Nanobody replacements against a Y4mF family transcriptional regulator

The target was a Y4mF family transcriptional regulator from Alteromonadales, possibly a single domain of that protein. Its site combined helical positions with residues in the adjoining loops. All structures and binding effects described here were predicted by computation, not measured.

Target sequence: MLLEAKDTKTIGRIAKIVRQQQELDQTTAGAFAGCGINFVSQFENGKPTVQLEKALNVLNALGIRVYLDIPDSVSSNKLTELTGQSNHE

Starting nanobody (VHH) sequence: EVQLVESGGGLVQAGESLRLSCAASGSIAGALFVGWYRQPPGKQREGVAAINRRGQTVYAESVKGRFAISKANAKNTVYLQMNSLRPEDTAVYYCKVVQNGRAYWGQGTQVTVSS

A model of the two together, with the target as the first chain:
């Protein structure tokens, strides 16, 4: 399902709910995301100054895919180039 | 619904090896991750090893260098190779699969390591 995540508190809360339903502890989630338990805890609590790449790595480790809903008026040619070059690793 | 059955437990001497298997009733190729947990006598269940769908592995500090987790997708089976076993490794070992946003657990297999 897609949820609007307007701020760091909402994103962190979603991540915590998903992690807990998977019965996964913060240490293991951090290890899969390449970060320590302190980062995972701070991120889940909505800390506003977390490193974006680490936050995305935690979301990915939990199986959460991130989508950007881009205004229709933005040129699709430039965005299509990025999509055509994306890695699915 | 995925059903998991562990096997390969038993009684061994310290320093010996065991290989645990976890057979899944359905495909685990798309699982977010699979793992092994253990519950020592009188203690809470603790994580031992896990492997995600990208093949990245995580181990508890107490088992690093001695245990190895692997997954055979074609056989829908997860393995735990346990080398250099110690009496402290005595526990019921559980298999876990996380798939479709849910955790599935096996019933456990007893591992007993005597000195």
């Amino acid at each position: 399902m897609l949820l609007e995540a307007k701020d760091t508190k909402t994103i962190g809360r979603i991540a915590k709910i998903v992690r807990q339903q998977q019965e996964l502890d913060q240490t293991t989630a951090g290890a899969f995301a390449g970060c320590g338990i302190n980062f995972v805890s701070q991120f889940e609590n909505g800390k506003p100054t977390v490193q974006l790449e680490k936050a995305l790595n935690v979301l990915n480790a939990l199986g959460i895919r991130v989508y950007l809903d881009i205004p229709d008026s933005v040129s699709s040619n430039k965005l299509t180039e990025l999509t055509g070059q994306s890695n699915h690793e | 619904e995925v059903q998991l059955v562990e096997s390969g437990g038993g009684l061994v001497q310290a320093g010996e090896s065991l290989r645990l298997s976890c057979a899944a009733s359905g495909s685990i190729a798309g699982a977010l991750f699979v793992g092994w947990y253990r519950q020592p006598p009188g203690k809470q269940r603790e994580g031992v090893a896990a492997i995600n769908r990208r093949g990245q592995t995580v181990y508890a500090e107490s088992v690093k260098g001695r245990f190895a987790i692997s997954k055979a997708n074609a056989k829908n089976t997860v393995y735990l190779q346990m080398n250099s076993l110690r009496p402290e490794d005595t526990a019921v070992y559980y298999c876990k699969v996380v798939q479709n946003g849910r955790a599935y657990w096996g019933q456990g297999t007893q591992v007993t390591v005597s000195s």

Numbering runs sequentially along each chain and follows no antibody scheme. At the start, the binder's CDR1 lay against target Leu24, Phe32, Leu62 and Gly63, and its CDR2 against target Ala31 and Phe32. CDR3 met target Gln21, Gln22 and Glu23. Every replacement was made in the binder, and each mutant was compared with the working design, the best one up to that point.

1. Ala103Leu scored level with the starting design and was not kept. In CDR3, alanine had touched target Glu23, and the longer leucine reached Gln22 as well. However, hydrogen bonds from binder Gly101 to target Gln21 and from binder Trp105 to target Glu23 disappeared, perhaps cancelling the gain.

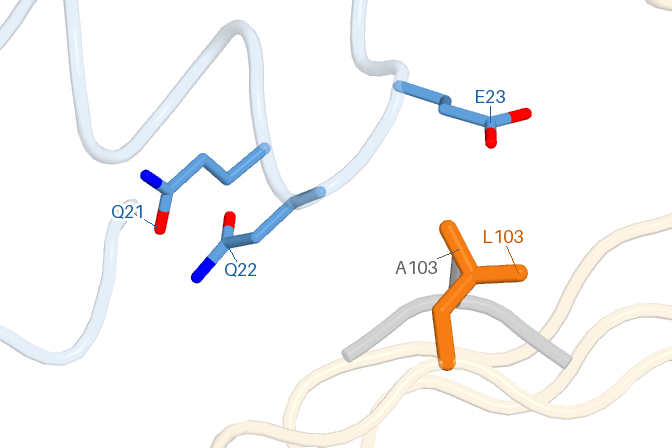
Ala103Leu near target Gln21, Gln22 and Glu23, with the old side chain gray, the new one orange and target residues blue. Dashes in these pictures mark polar contacts in a single prediction; the text goes by what most predictions agree on, which may be fewer bonds.

2. Phe33Tyr + Gln56Val scored far above the starting design and became the working design. In CDR1, tyrosine kept the ring's contacts with target Leu24 and Phe32, while also lying against Gln22 and hydrogen-bonding to it. In CDR2, glutamine had only grazed target Phe32, whereas valine set a nonpolar surface against that ring. This mutant alone could not apportion the credit.

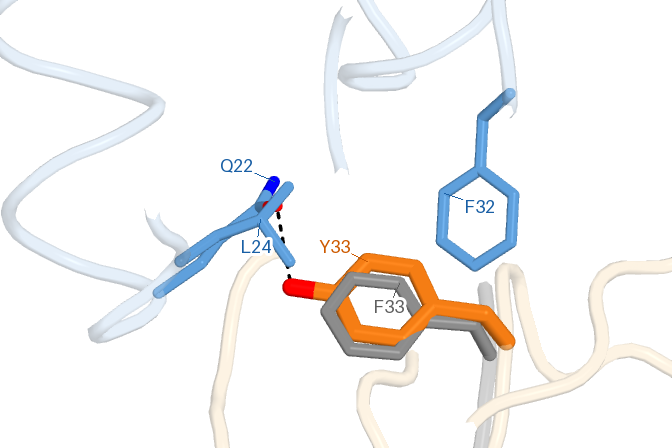
Phe33Tyr with target Gln22, Leu24 and Phe32.

3. Tyr33Phe was expected to make little difference, and tyrosine stayed. Removing the hydroxyl cost the hydrogen bond to target Gln22, but the ring still met Gln22, Leu24 and Phe32, and binder Gly101 regained its bond to target Gln21. Since this mutant differed from the start only by Gln56Val, valine appeared responsible for most of the preceding gain.

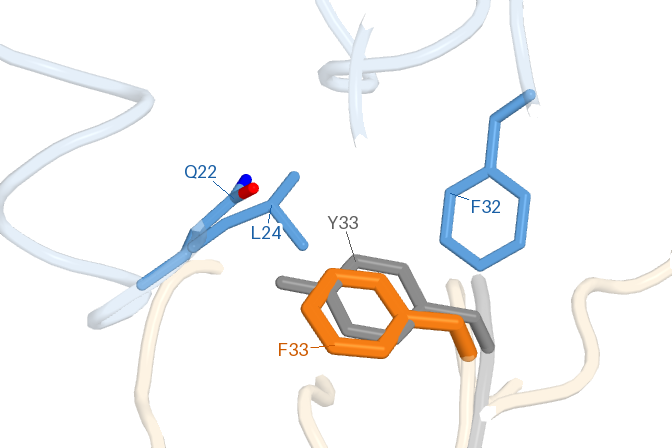
Tyr33Phe beside target Gln22, Leu24 and Phe32.

4. Leu32Pro + Asn52Ser + Val56Ile scored below the working design. Proline in CDR1 still touched target Leu62 and Gly63 but gave up Ala61. In CDR2, serine and isoleucine both stayed against target Phe32. Binder Trp105 lost its hydrogen bond to target Glu23, though others formed nearby. Poorer CDR1 packing was one possible cause, but no replacement was isolated.

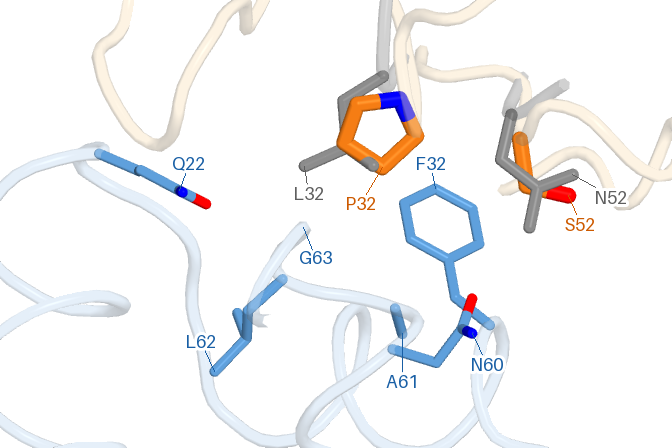
Leu32Pro and Asn52Ser with target Gln22, Phe32 and Asn60 to Gly63.

5. Ala103Leu, now on the Tyr33 and Val56 background, was expected to help and was carried forward. Alanine had scarcely reached target Gln22, while leucine rested on both Gln22 and Glu23, whose side chains offer nonpolar stems beneath their polar tips. Binder Trp105 again lost its hydrogen bond. This time the Gly101 bond was already absent, which may explain why the same replacement fared differently.

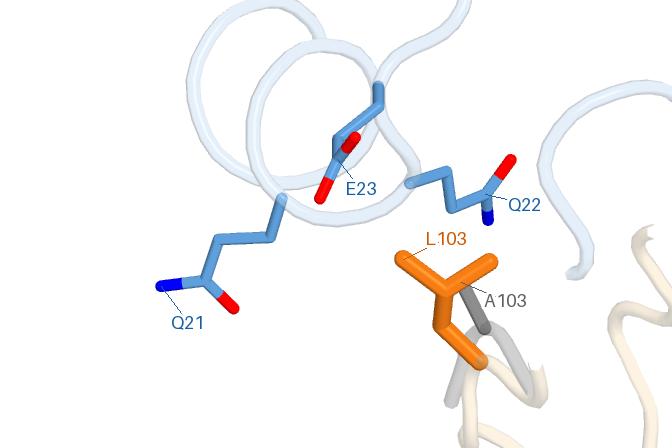
Ala103Leu alongside target Gln21, Gln22 and Glu23.

6. Leu32Thr scored below the working design. Leucine had covered target Ala61, Leu62 and Gly63, where a helix gives way to a loop. Threonine only brushed these residues and Asn60, and was probably too short and polar for this largely nonpolar patch.

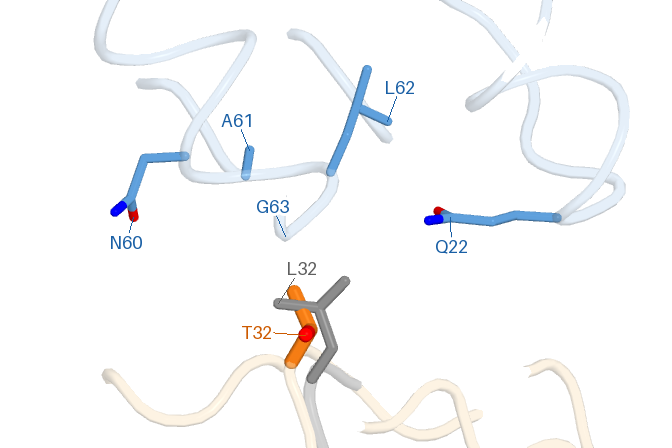
Leu32Thr near target Gln22 and Asn60 to Gly63.

7. Val56Leu + Lys96Asn was expected to hurt badly. Leucine remained against target Phe32. In CDR3, lysine had hydrogen-bonded to the backbone of target Gln22 and Glu23, but the shorter asparagine made no lasting contact. Binder Tyr33 and Tyr37 picked up bonds to that backbone without rescuing the mutant. Losing the lysine's reach and charge seemed the likelier cause, although it was not tested alone.

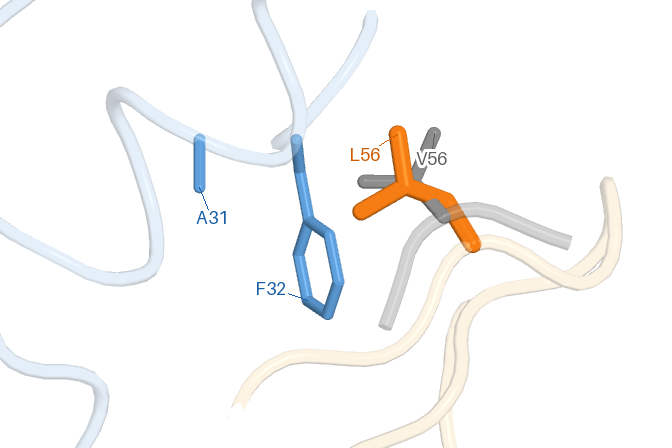
Val56Leu with target Ala31 and Phe32.

8. Leu103Asn fell below the working design. Asparagine stayed against target Gln22 and added a hydrogen bond to the backbone of Gln21, but left Glu23. A polar group must shed water to form such a bond, and the exchange apparently did not repay the lost leucine packing.

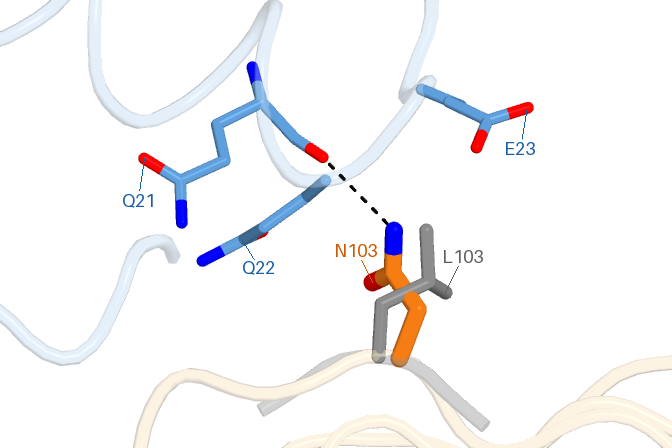
Leu103Asn beside target Gln21, Gln22 and Glu23.

9. Tyr33Ser + Val34Leu + Leu103Ala was expected to hurt. Serine retained only target Phe32, losing Gln22 and Leu24. Alanine touched target Glu23 but not Gln22, and binder Trp105 recovered its bond to Glu23. Position 34 in CDR1 had no stable target contact with either side chain. The two shortened residues plausibly left target Gln22 too uncovered.

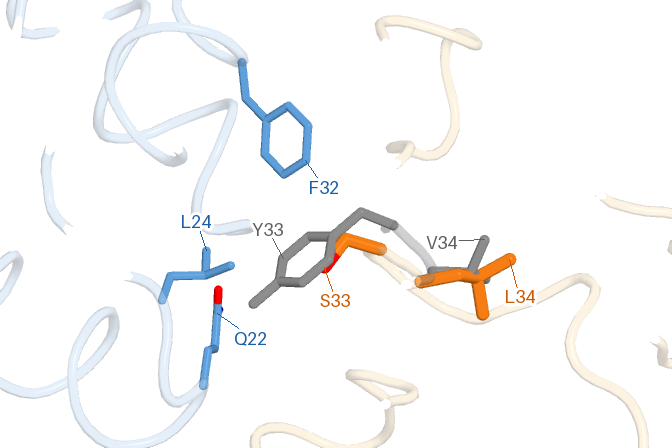
Tyr33Ser and Val34Leu with target Gln22, Leu24 and Phe32.

10. Leu32Phe + Val56Ile scored far below the working design. The new CDR1 ring met only target Gly63, giving up Ala61 and Leu62, while isoleucine stayed on target Phe32. Binder Tyr33 moved its hydrogen bond to the backbone of target Gln22, and binder Trp105 came away from target Glu23. The rigid ring may have fitted poorly, but isoleucine, also present in mutant 4, could have contributed.

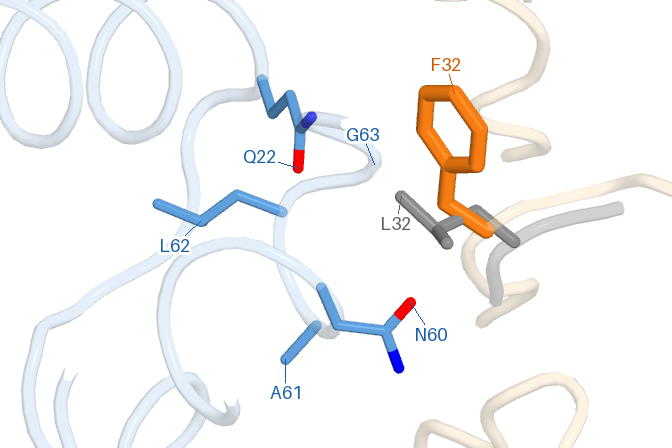
Leu32Phe near target Gln22 and Asn60 to Gly63.

11. Val58Ser scored on a par with the working design and was not adopted. This CDR2 valine had touched target Thr28 and Phe32. Serine left Phe32 but stayed on Thr28 and hydrogen-bonded to it, while binder Ala50 came against Phe32. These gains seemed to balance the loss.

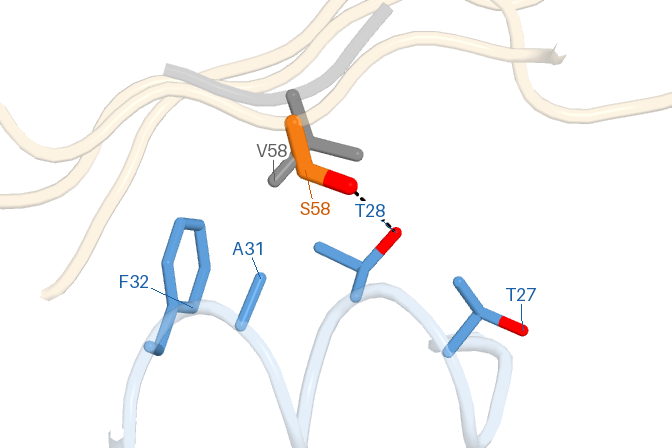
Val58Ser with target Thr27, Thr28, Ala31 and Phe32.

12. Tyr33Leu + Val56Met + Leu103Arg was expected to hurt severely. No reliable binding arrangement emerged, so there were no new contacts to interpret. The mutant had simultaneously removed the ring beside target Leu24, lengthened the side chain on target Phe32 and put a charge where leucine had met target Gln22 and Glu23.

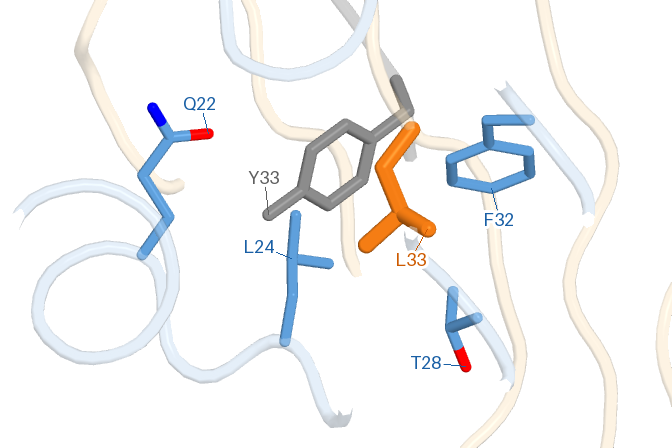
Tyr33Leu beside target Gln22, Leu24, Thr28 and Phe32.

13. Tyr33His left the predicted binding about unchanged, and tyrosine was retained. Histidine preserved the hydrogen bond to target Gln22 and the packing on Leu24 and Phe32. Together with the phenylalanine result, this suggested that a flat aromatic ring mattered more than which ring it was.

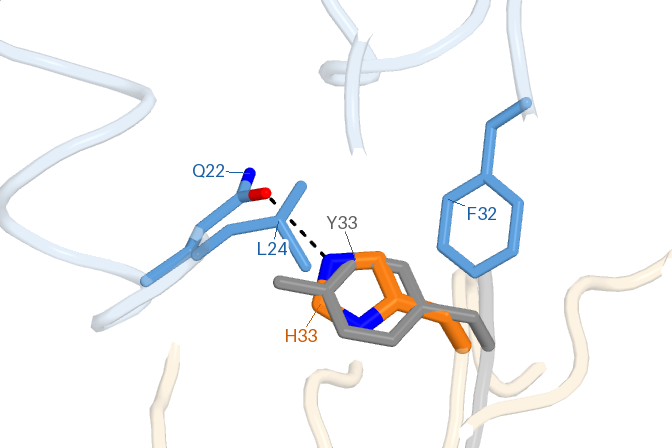
Tyr33His with target Gln22, Leu24 and Phe32.

14. Tyr33Asn scored below the working design. Asparagine touched target Phe32 but neither Gln22 nor Leu24, and a new bond from binder Tyr37 to the backbone of target Glu23 did not compensate. All three aromatic residues had spanned Leu24 and Phe32, so lost coverage was the likely cost.

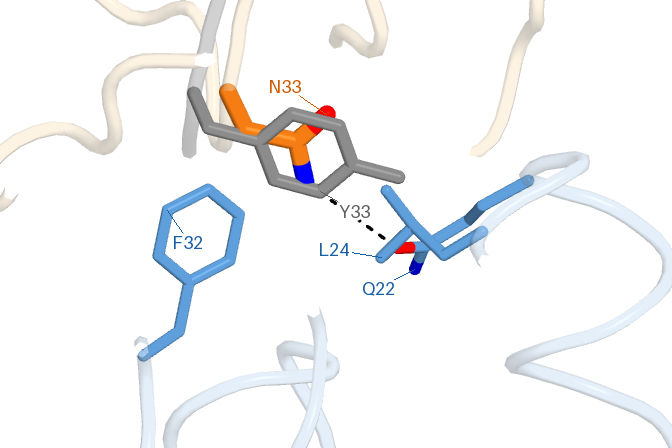
Tyr33Asn near target Gln22, Leu24 and Phe32.

15. Val58Tyr was expected to hurt considerably. Tyrosine lay along target Thr27, Thr28 and Ala31 and left Phe32, while binder Tyr33 gained a bond to the backbone of target Gln22. Serine had also left Phe32 without penalty, so the ring's bulk was a better explanation than that lost contact.

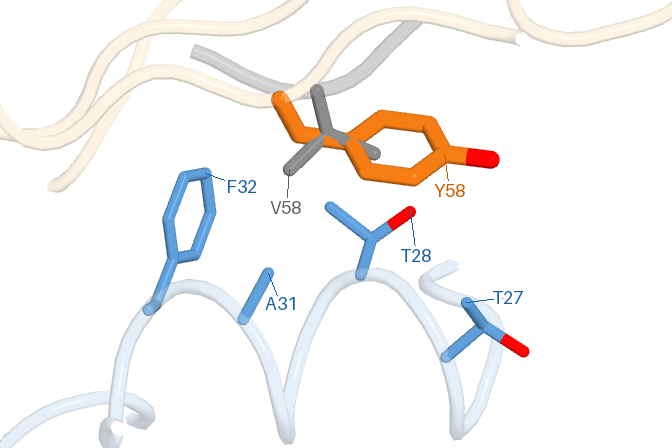
Val58Tyr alongside target Thr27, Thr28, Ala31 and Phe32.

16. Tyr33Ser + Val58His + Val98Tyr scored far below the working design. The binder shifted on the target, and serine was left with only a glancing contact to target Phe32. Histidine met target Thr27, Thr28 and Ala31, as tyrosine had. In CDR3, valine had rested on target Gln22, but Tyr98 found no steady partner. Any of the three could have contributed.

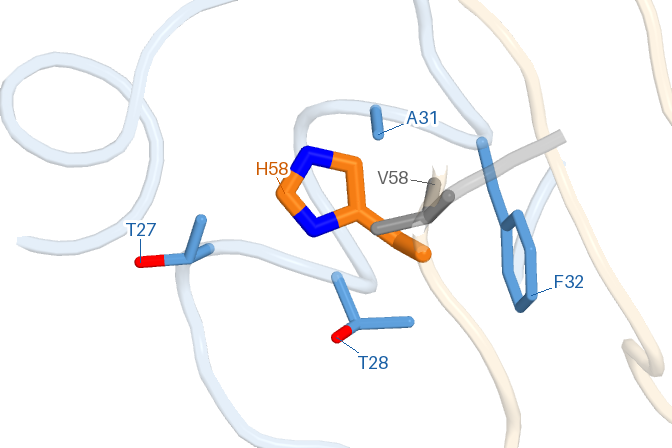
Val58His with target Thr27, Thr28, Ala31 and Phe32.

17. Ala50Asn + Ile51Val + Gln99Leu scored above the working design and replaced it. In CDR2, alanine had hardly reached target Thr28 and Phe32, whereas the larger asparagine sat against both. Position 51 only skimmed target Phe32 before and after, and position 99 in CDR3 held no target contact. Asn50 filling a gap was the most visible explanation, though indirect effects of the other two remained possible.

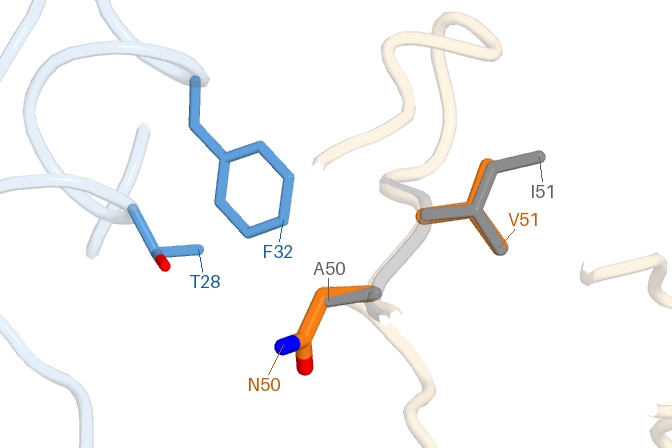
Ala50Asn and Ile51Val near target Thr28 and Phe32.

18. Tyr33Phe + Val56Gln dropped far below the working design. Phenylalanine kept the ring contacts but lost the hydrogen bond to target Gln22, and binder Leu103 also slipped off Gln22. Glutamine made only faint contact with target Ala31 and Phe32. Because Tyr33Phe alone had been neutral earlier, the result again pointed to valine's nonpolar packing on target Phe32.

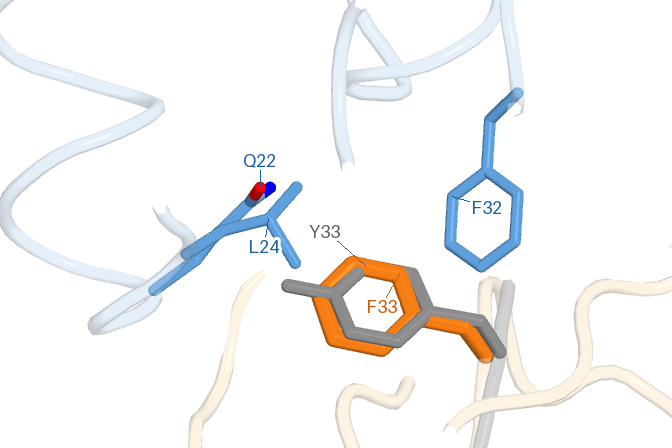
Tyr33Phe beside target Gln22, Leu24 and Phe32.

19. Asn52Leu was expected to hurt greatly. This CDR2 asparagine had lain against target Phe32, and with leucine no dependable complex could be modelled, so contacts could not explain the result. Leucine may have crowded the site or removed polar interactions that shaped the loop.

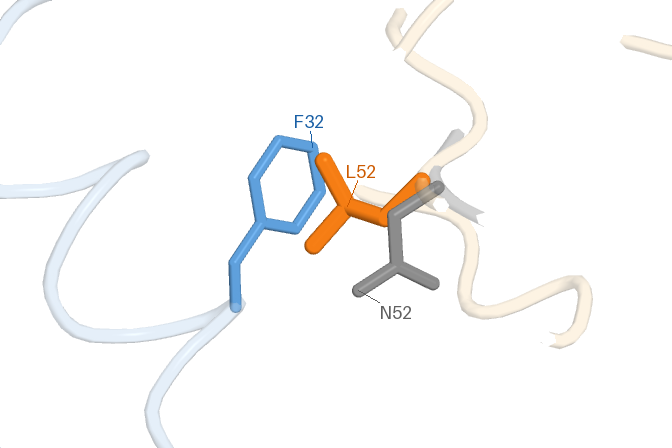
Asn52Leu laid onto the earlier design's pose, with target Phe32.

The best design overall was mutant 17, which scored far above the start and had a confidently predicted interface. It carried Phe33Tyr + Ala50Asn + Ile51Val + Gln56Val + Gln99Leu + Ala103Leu. Its model also showed a salt bridge from binder framework Arg45 to target Glu23.

Final sequence: EVQLVESGGGLVQAGESLRLSCAASGSIAGALYVGWYRQPPGKQREGVANVNRRGVTVYAESVKGRFAISKANAKNTVYLQMNSLRPEDTAVYYCKVVLNGRLYWGQGTQVTVSS

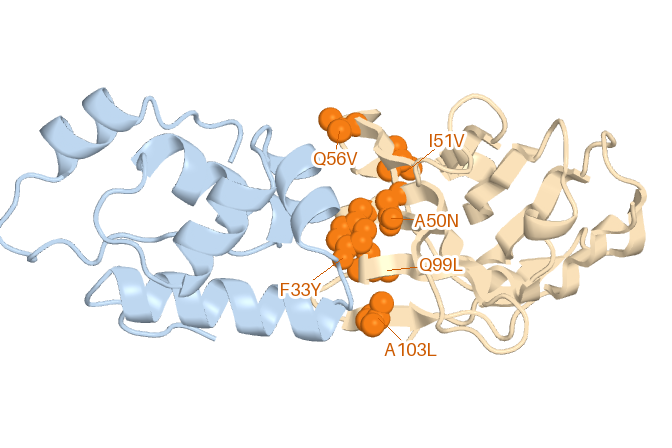
The whole final complex, with the target pale blue, the binder pale orange and side chains that differ from the start as orange spheres.

The predictions favored a binder that closely surrounded target Phe32. That meant a compact nonpolar valine at binder position 56 and an aromatic ring at 33 that also reached target Leu24, with Tyr, Phe and His about equal. Asn52 was best retained, Asn50 belonged to a favorable combination, and position 58 suited a small residue, Val or Ser, beside target Thr28.

At target Gln22 and Glu23, the predictions favored Leu103 packing on the side chains, with Lys96 bonding to the backbone and Val98 alongside, although the last two were changed only in combinations. Binder Leu32 remained the preferred partner for target Leu62 and Gly63. The models argued against small polar residues at binder positions 32, 33 and 103, glutamine at 56, leucine at 52 and rings at 58. An extra hydrogen bond was generally not expected to make up for lost packing at positions 33 or 103.